An arginine on a β-strand of the target, a fascin domain-containing protein from Sporocadaceae, sits beside a patch of leucines, offering both a positive charge and a long stem to pack against. A 70-residue helical minibinder starts with its first two helices laid across this surface. All structures and binding effects described here come from computer modelling, not from measurement.

Target sequence: MAAIDAANDDASDTSIGSPNLDTVASCSTVDDDPNDGFCGLLPGNTYMILERESLRAMTLTNEGLRLKHIEEGQSLNNRWLCVEKNGWLGLQEPKSGKYIGHDGKSGVRAAANGFHAWEYITTRDRPGGVYQLLVPHWWEALRVIVVAEDGESLITRQHGETLWRFLRTSGTGSN

Starting binder: MSERFKEYIEIADRYMKVLMAEGDSLSQTKEIIEGILEILKDSGKITAEEFEEGVKIMNRLISIEYAKAQ

This is the structural model for those sequences.
Amino acid sequence: MAAIDAANDDASDTSIGSPNLDTVASCSTVDDDPNDGFCGLLPGNTYMILERESLRAMTLTNEGLRLKHIEEGQSLNNRWLCVEKNGWLGLQEPKSGKYIGHDGKSGVRAAANGFHAWEYITTRDRPGGVYQLLVPHWWEALRVIVVAEDGESLITRQHGETLWRFLRTSGTGSN
Amino acid sequence: MSERFKEYIEIADRYMKVLMAEGDSLSQTKEIIEGILEILKDSGKITAEEFEEGVKIMNRLISIEYAKAQ
Repeated sequence: MAAIDAANDDASDTSIGSPNLDTVASCSTVDDDPNDGFCGLLPGNTYMILERESLRAMTLTNEGLRLKHIEEGQSLNNRWLCVEKNGWLGLQEPKSGKYIGHDGKSGVRAAANGFHAWEYITTRDRPGGVYQLLVPHWWEALRVIVVAEDGESLITRQHGETLWRFLRTSGTGSN
Repeated sequence: MSERFKEYIEIADRYMKVLMAEGDSLSQTKEIIEGILEILKDSGKITAEEFEEGVKIMNRLISIEYAKAQ
């Protein structure tokens, strides 16, 4: 199914309006608490991406992208390198090189080998150092990434209450 | 200390061992584990007092485990 990616990827890449890197600016000024270490996604850094209520992390598994509890991170496929392109963020799992992105429908996956329009992400800050994750979806406005009904997989919706925290980590290197 | 706090410490201990096995340094591991505890505090899962105690506990455990690996 590589043709699906090619059918829409290049044509929409240049025409999609770009939110500026507001996520960087929102990190710098939100709270007066000097001990608040929460920050948005900054390109060049690697993060765990945690769902606020359960502390489950976005994790690339052999079944695809899932929310897993932190103790289930024996493989450490729960770290995501933040990159930037054309004012959009991207999230790449460093060991596999796969990017988080949508599937052209409502599904969210970590299967793309490139960082193109389906892998464009931006954030919207919320009070308390949490964020929504949003994707541009075809001709529609931004859609939010939320937890699906199975409680583990991720989907996009026009509205949703799923909130995320970002814990900056070092990129995992070789021993 | 609450029963949930004990469970979170057990989770942090297991994740510490994963970080060690993946080759993270002692300082990286301490930073990541403290960040997890801070998220728990800010999410209301543990109290500020439990956070401070958890950091002390985990820093001690991390130091012990890294010393044994040498």

Each round alters the baseline, the best design up to that point.

## Round 1: I39L

Binder I39, on helix 2, rests against target L55, R165 and L167. I39L is predicted to improve binding by a wide margin, and the variant becomes the baseline. Leucine keeps target L55 and R165 and trades L167 for R52. The binder shifts, and helix 1 loses contacts, including the hydrogen bond from Y15 to target N78. Branching farther from the backbone may let leucine fit better between the arginine stems.

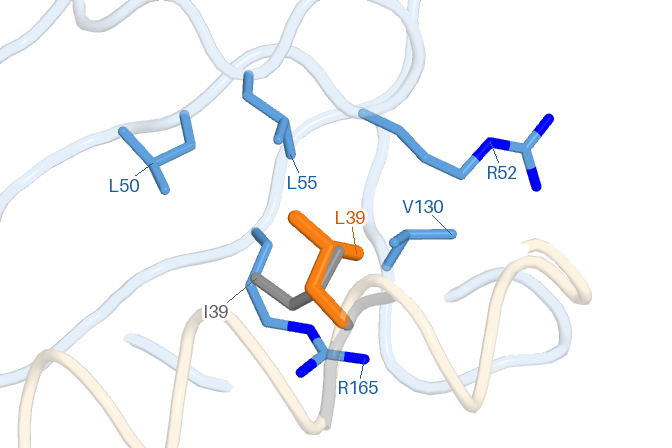
I39L near target R52, L55 and R165, with the old binder laid onto the new pose; in close-ups the old side chain is gray, the new one orange and the target's residues blue. Only one of the repeated predictions is pictured each time, with dashes for its possible hydrogen bonds; the discussion ignores those that don't recur across predictions.

## Round 2: L19V and L39Q

Binder L19, on helix 1, grazes target M48 and R79, while L39 lies against target R52, L55 and R165. Together, L19V and L39Q sharply weaken predicted affinity, and the baseline stays. No reliable binding arrangement emerges. A polar amide may suit the leucine's site poorly, but the smaller valine could also contribute.

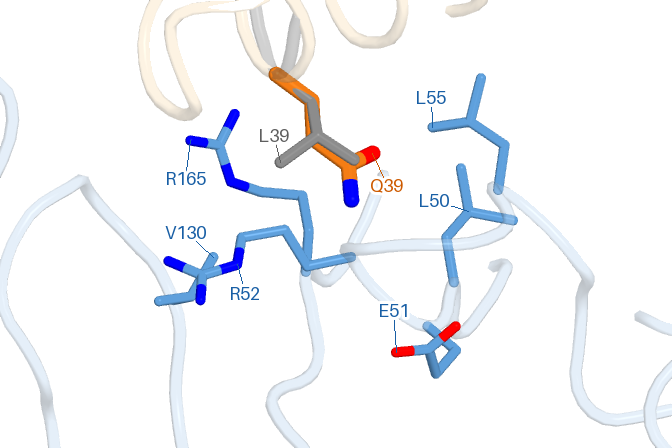
L39Q laid onto the earlier pose, near target R52, L55 and R165.

## Round 3: E22S

Binder E22, on helix 1, only brushes target S75. Set against the baseline, the E22S variant is about equal in modelled binding and is not kept. Serine makes only glancing contact with target R79 and S174, so neither side chain appears to contribute much in this pose.

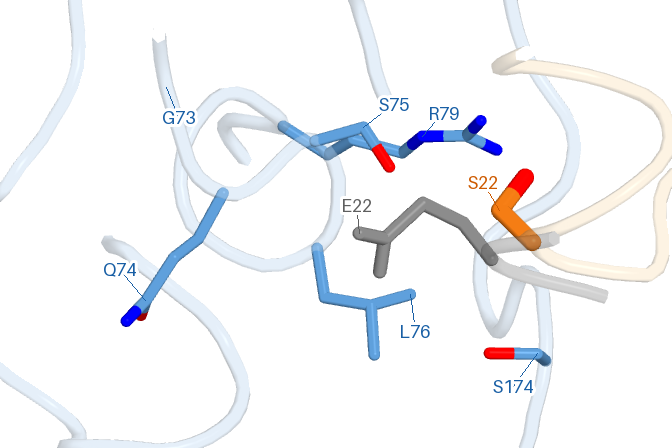
E22S near target S75, R79 and S174.

## Round 4: L39N

L39N puts asparagine where the binder's leucine meets target R52, L55 and R165. The change is expected to impair binding severely and is discarded. The variant finds no dependable placement on the target. Asparagine is close to leucine in size and branching, which suggests that the site needs a nonpolar surface as well as a suitable shape.

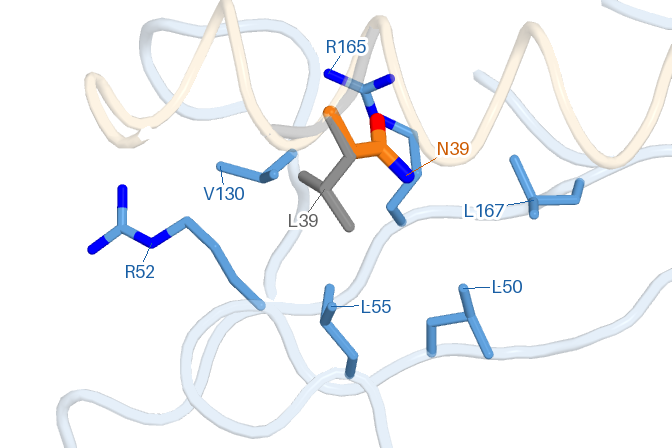
L39N laid onto the earlier pose, near target R52, L55 and R165.

## Round 5: R14Q

Binder R14, on helix 1, forms a salt bridge with target E71. Predicted affinity falls with R14Q, so arginine stays. Glutamine still touches target E71, and the binder moves, bringing its I11 against target I70 and E71. The added packing apparently does not make up for the lost charge pair.

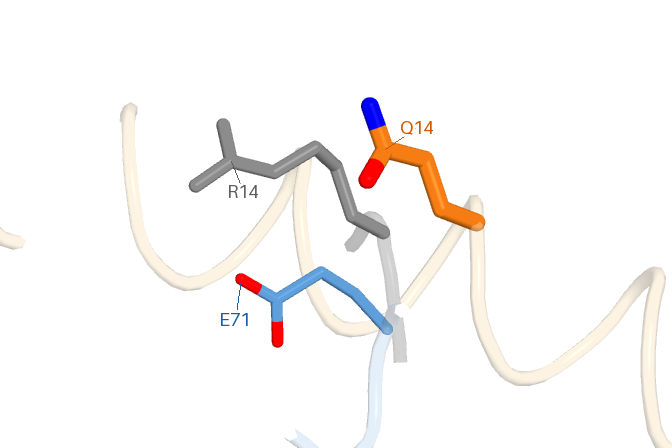
R14Q beside target E71.

## Round 6: I36F

Binder I36, on helix 2, sits against target L167. Compared with the baseline, the I36F variant is far inferior in computed binding and is dropped. The ring lies on target I70 instead. Binder E22 gains a salt bridge to target K95, but L39 leaves target R52 and K45 loses its salt bridge to target E53. The ring may be too bulky for helix 2 to seat as before.

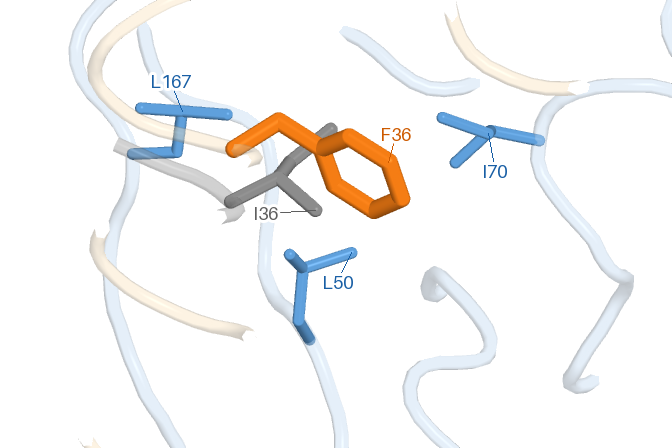
I36F among target L50, I70 and L167.

## Round 7: E31V and G35L

On helix 2, binder E31 has no lasting target contact, and G35 lightly touches target R165 and L167. E31V with G35L is predicted to damage binding badly, and neither is retained. The complex has no trustworthy pose. Leucine may crowd a close approach that glycine permits, although the valine's effect cannot be separated out.

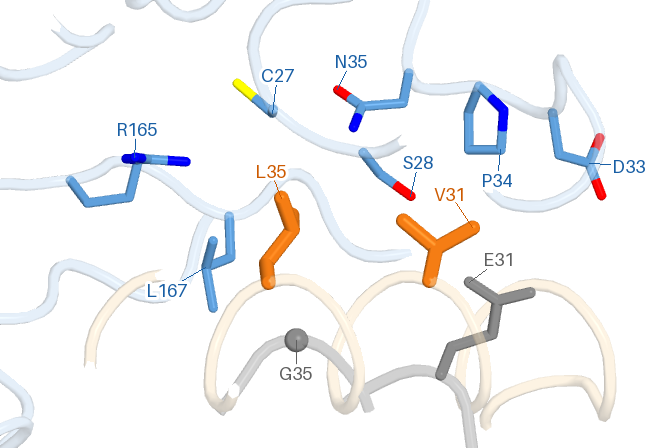
G35L and E31V, with target N35, R165 and L167.

## Round 8: V18Y and L19F

On helix 1, binder V18 contacts target I70 and E71, and L19 skims target M48 and R79. V18Y with L19F improves predicted affinity, and both join the baseline. Y18 keeps the valine's contacts and adds hydrogen bonds to target N78 and the backbone of L76. F19 settles on target M48, while binder Q28 leaves target S170. The larger rings plausibly span gaps that the old residues left open, but neither can be credited alone.

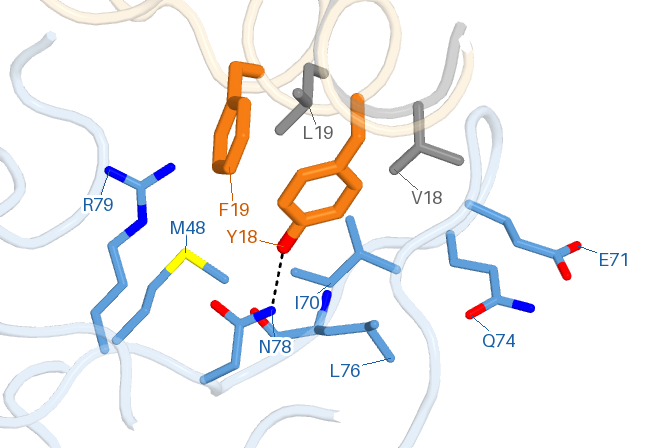
V18Y and L19F near target M48, I70, L76 and N78.

## Round 9: E22L and D24S

Binder E22 lies loosely by target Q74, S75, R79 and K95. D24, in the following loop, forms a salt bridge with target R79 and a hydrogen bond with S170. The E22L and D24S variant falls far short of the baseline in modelled binding and is set aside. L22 leans on target R79, and both new residues reach target T172. The pose moves, adding helix 1 packing but parting binder I32 from target T169 and D42 from target R165. Removing both acids near R79 may cost the binder an anchor.

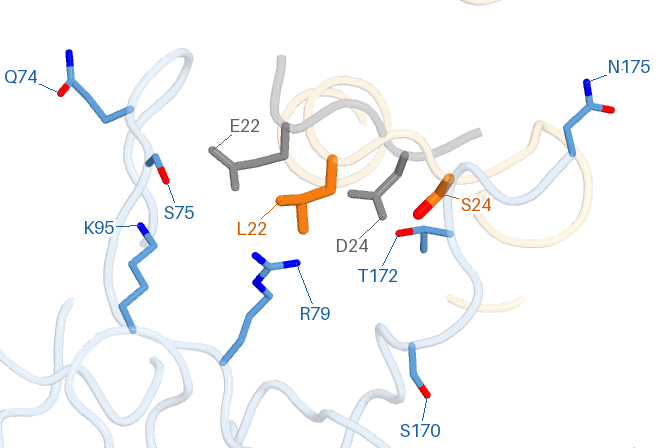
E22L and D24S near target R79, S170 and T172.

## Round 10: Y15F

Binder Y15, on helix 1, lies on target I70 and hydrogen-bonds to the backbone of target L55. Y15F is expected to strengthen binding and is carried forward. Phenylalanine keeps target I70 and adds L50, while binder F19 now packs against target R79 and E22 forms a salt bridge with it. Without the hydroxyl, the ring may settle more fully into this hydrophobic patch, outweighing the lost hydrogen bond.

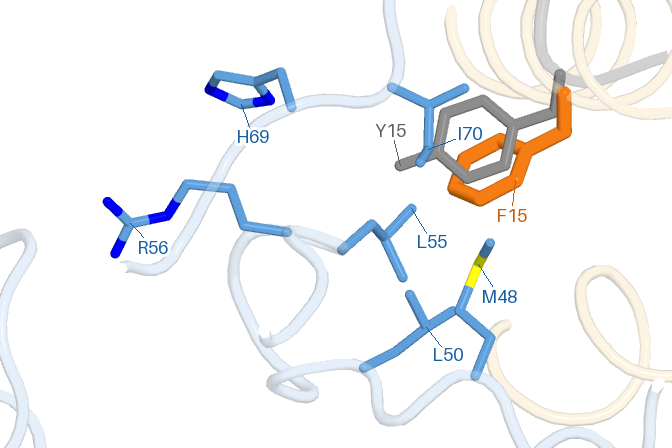
Y15F among target L50, L55 and I70.

## Round 11: E22S and L39I

Binder E22 now hydrogen-bonds to target S75 as well as pairing with R79, and L39 rests on target R52 and R165. E22S with L39I greatly lowers expected affinity, leaving the baseline unchanged. S22 scarcely reaches target R79, and I39 keeps R165 but loses R52. Despite new packing elsewhere, binder D42 and S43 come away from target G128 and R52, respectively. Either change could be responsible, since E22 has contacts that it lacked in round 3.

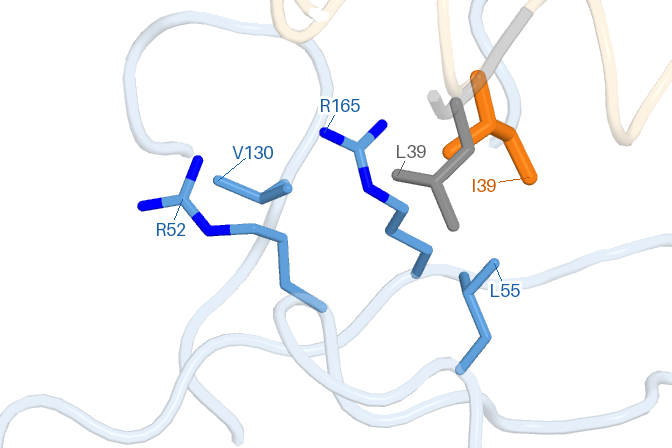
L39I near target R52, L55 and R165.

## Round 12: L39I

L39I alone replaces the binder leucine lying on target R52 and R165. The variant is far inferior to the baseline in predicted binding, so leucine remains. I39 touches target L55 and R165 but not R52, and binder D42 and S43 again lose their packing on target G128 and R52. Isoleucine's branch next to the backbone probably seats this end of helix 2 less well. This change could account for round 11 by itself.

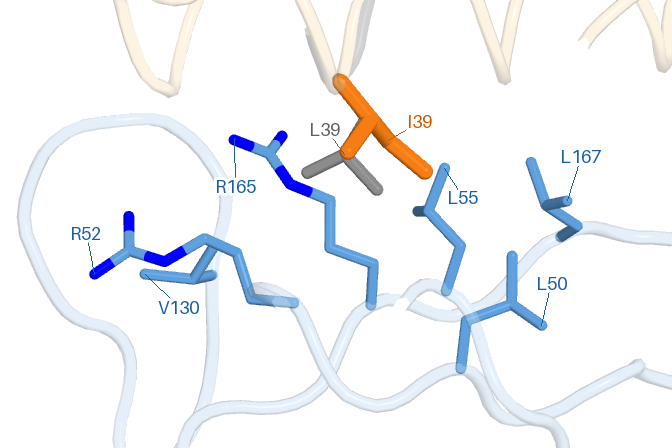
L39I with target R52, L55, R165 and L167.

## Round 13: E52A

Binder E52, on helix 3, makes no persistent contact with the target. E52A makes little difference to computed binding and is not adopted. Alanine is likewise out of contact, as expected for a position away from the interface.

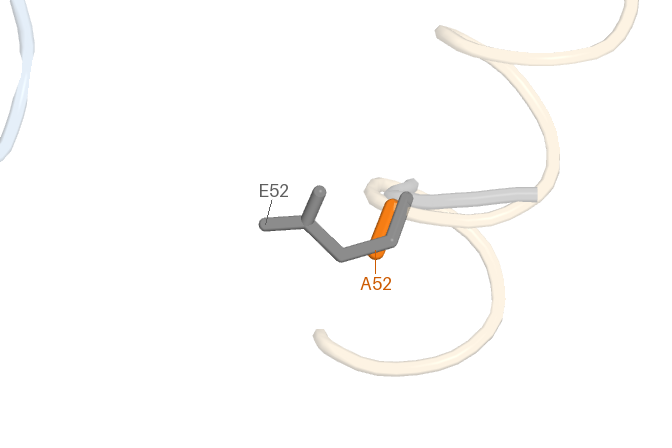
E52A, with no target residue near enough to be drawn.

## Round 14: E31D and E38P

On helix 2, binder E31 now forms a salt bridge with target R168, and E38 brushes target N35, F38 and R165. E31D with E38P weakens computed affinity substantially, and both are rejected. Neither new residue holds a target contact. Binder F15 and F19 gain packing on target L167, but Y18 loses its bond to the target L76 backbone and K45 its salt bridge to target E53. Aspartate may be too short to reach R168, and proline may distort the helix; their shares are unresolved.

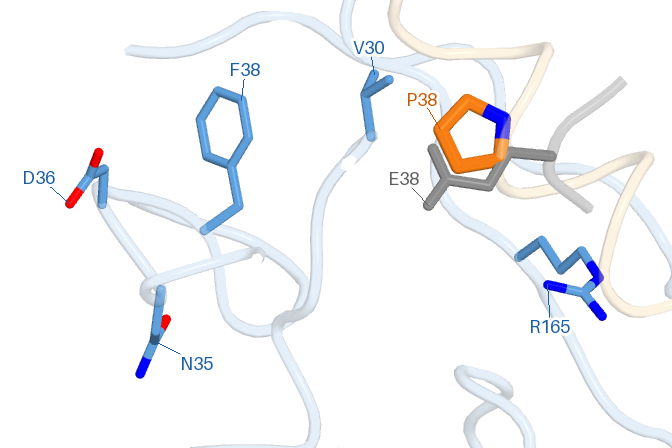
E38P near target N35, F38 and R165.

## Round 15: E38R and D42S

Binder E38 has only light contacts, whereas D42, one turn along, touches target G128 and forms a salt bridge with R165. The E38R and D42S variant trails the baseline in modelled binding and is not kept. Both new residues, along with binder L39, lie against target F38. The salt bridge disappears, as does the bond from binder Y18 to the target L76 backbone. Removing two acids and adding a positive charge near target R165 is a likely joint cause.

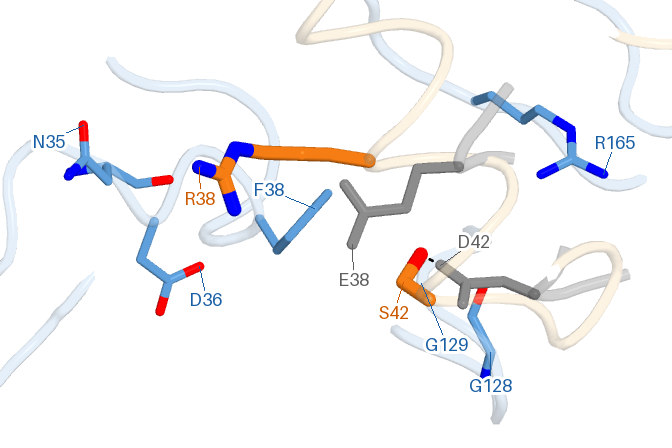
D42S and E38R near target F38, G128 and R165.

## Round 16: D24H and I32W

Binder D24 pairs with target R79, and I32, on helix 2, rests on target T169. D24H with I32W is predicted to impair binding heavily, and the baseline stands. No convincing bound pose is found. Histidine gives up the negative charge and tryptophan may be too large for the space, so either could be the cause.

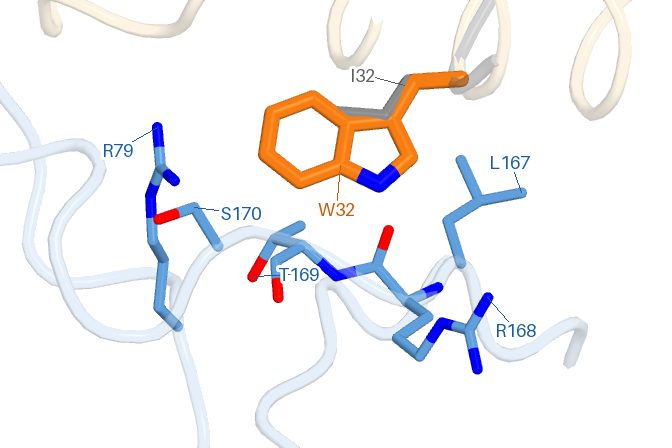
I32W laid onto the earlier pose, near target R79, L167 and T169.

## The resulting design

The best design is the round 10 baseline, carrying Y15F, V18Y, L19F and I39L. Its interface is modelled with confidence, and its predicted binding is far better than that of the starting binder.

Final binder: MSERFKEYIEIADRFMKYFMAEGDSLSQTKEIIEGILELLKDSGKITAEEFEEGVKIMNRLISIEYAKAQ

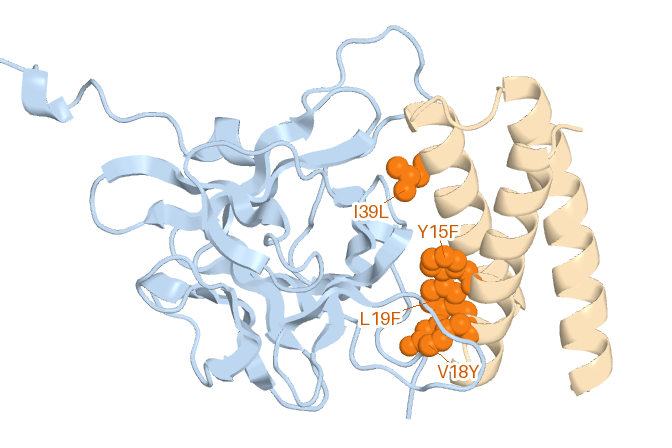
The whole final complex, with the target pale blue, the binder pale orange and the side chains that differ from the start as orange spheres.

On helix 2, the predictions favor leucine at binder position 39, against target R52 and R165, over either isoleucine or a polar amide. They also favor isoleucine over phenylalanine at 36, against target L167. On helix 1 they favor aromatic rings: phenylalanine at 15 on target L50 and I70, and, tested as a pair, tyrosine at 18 bonding to target L76 and N78 with phenylalanine at 19 on target M48 and R79.

Around this core, the favored design matches the target's charges. Binder E22 and D24 face target R79, E31 faces R168, D42 faces R165, and binder K45 pairs with target E53. Arginine is preferred to glutamine at binder position 14, although in the final pose it packs on target I70. On the less direct evidence of paired changes, the predictions argue against stripping acids from beside the target's arginines, adding bulk at binder positions 32 and 35, or placing proline within helix 2.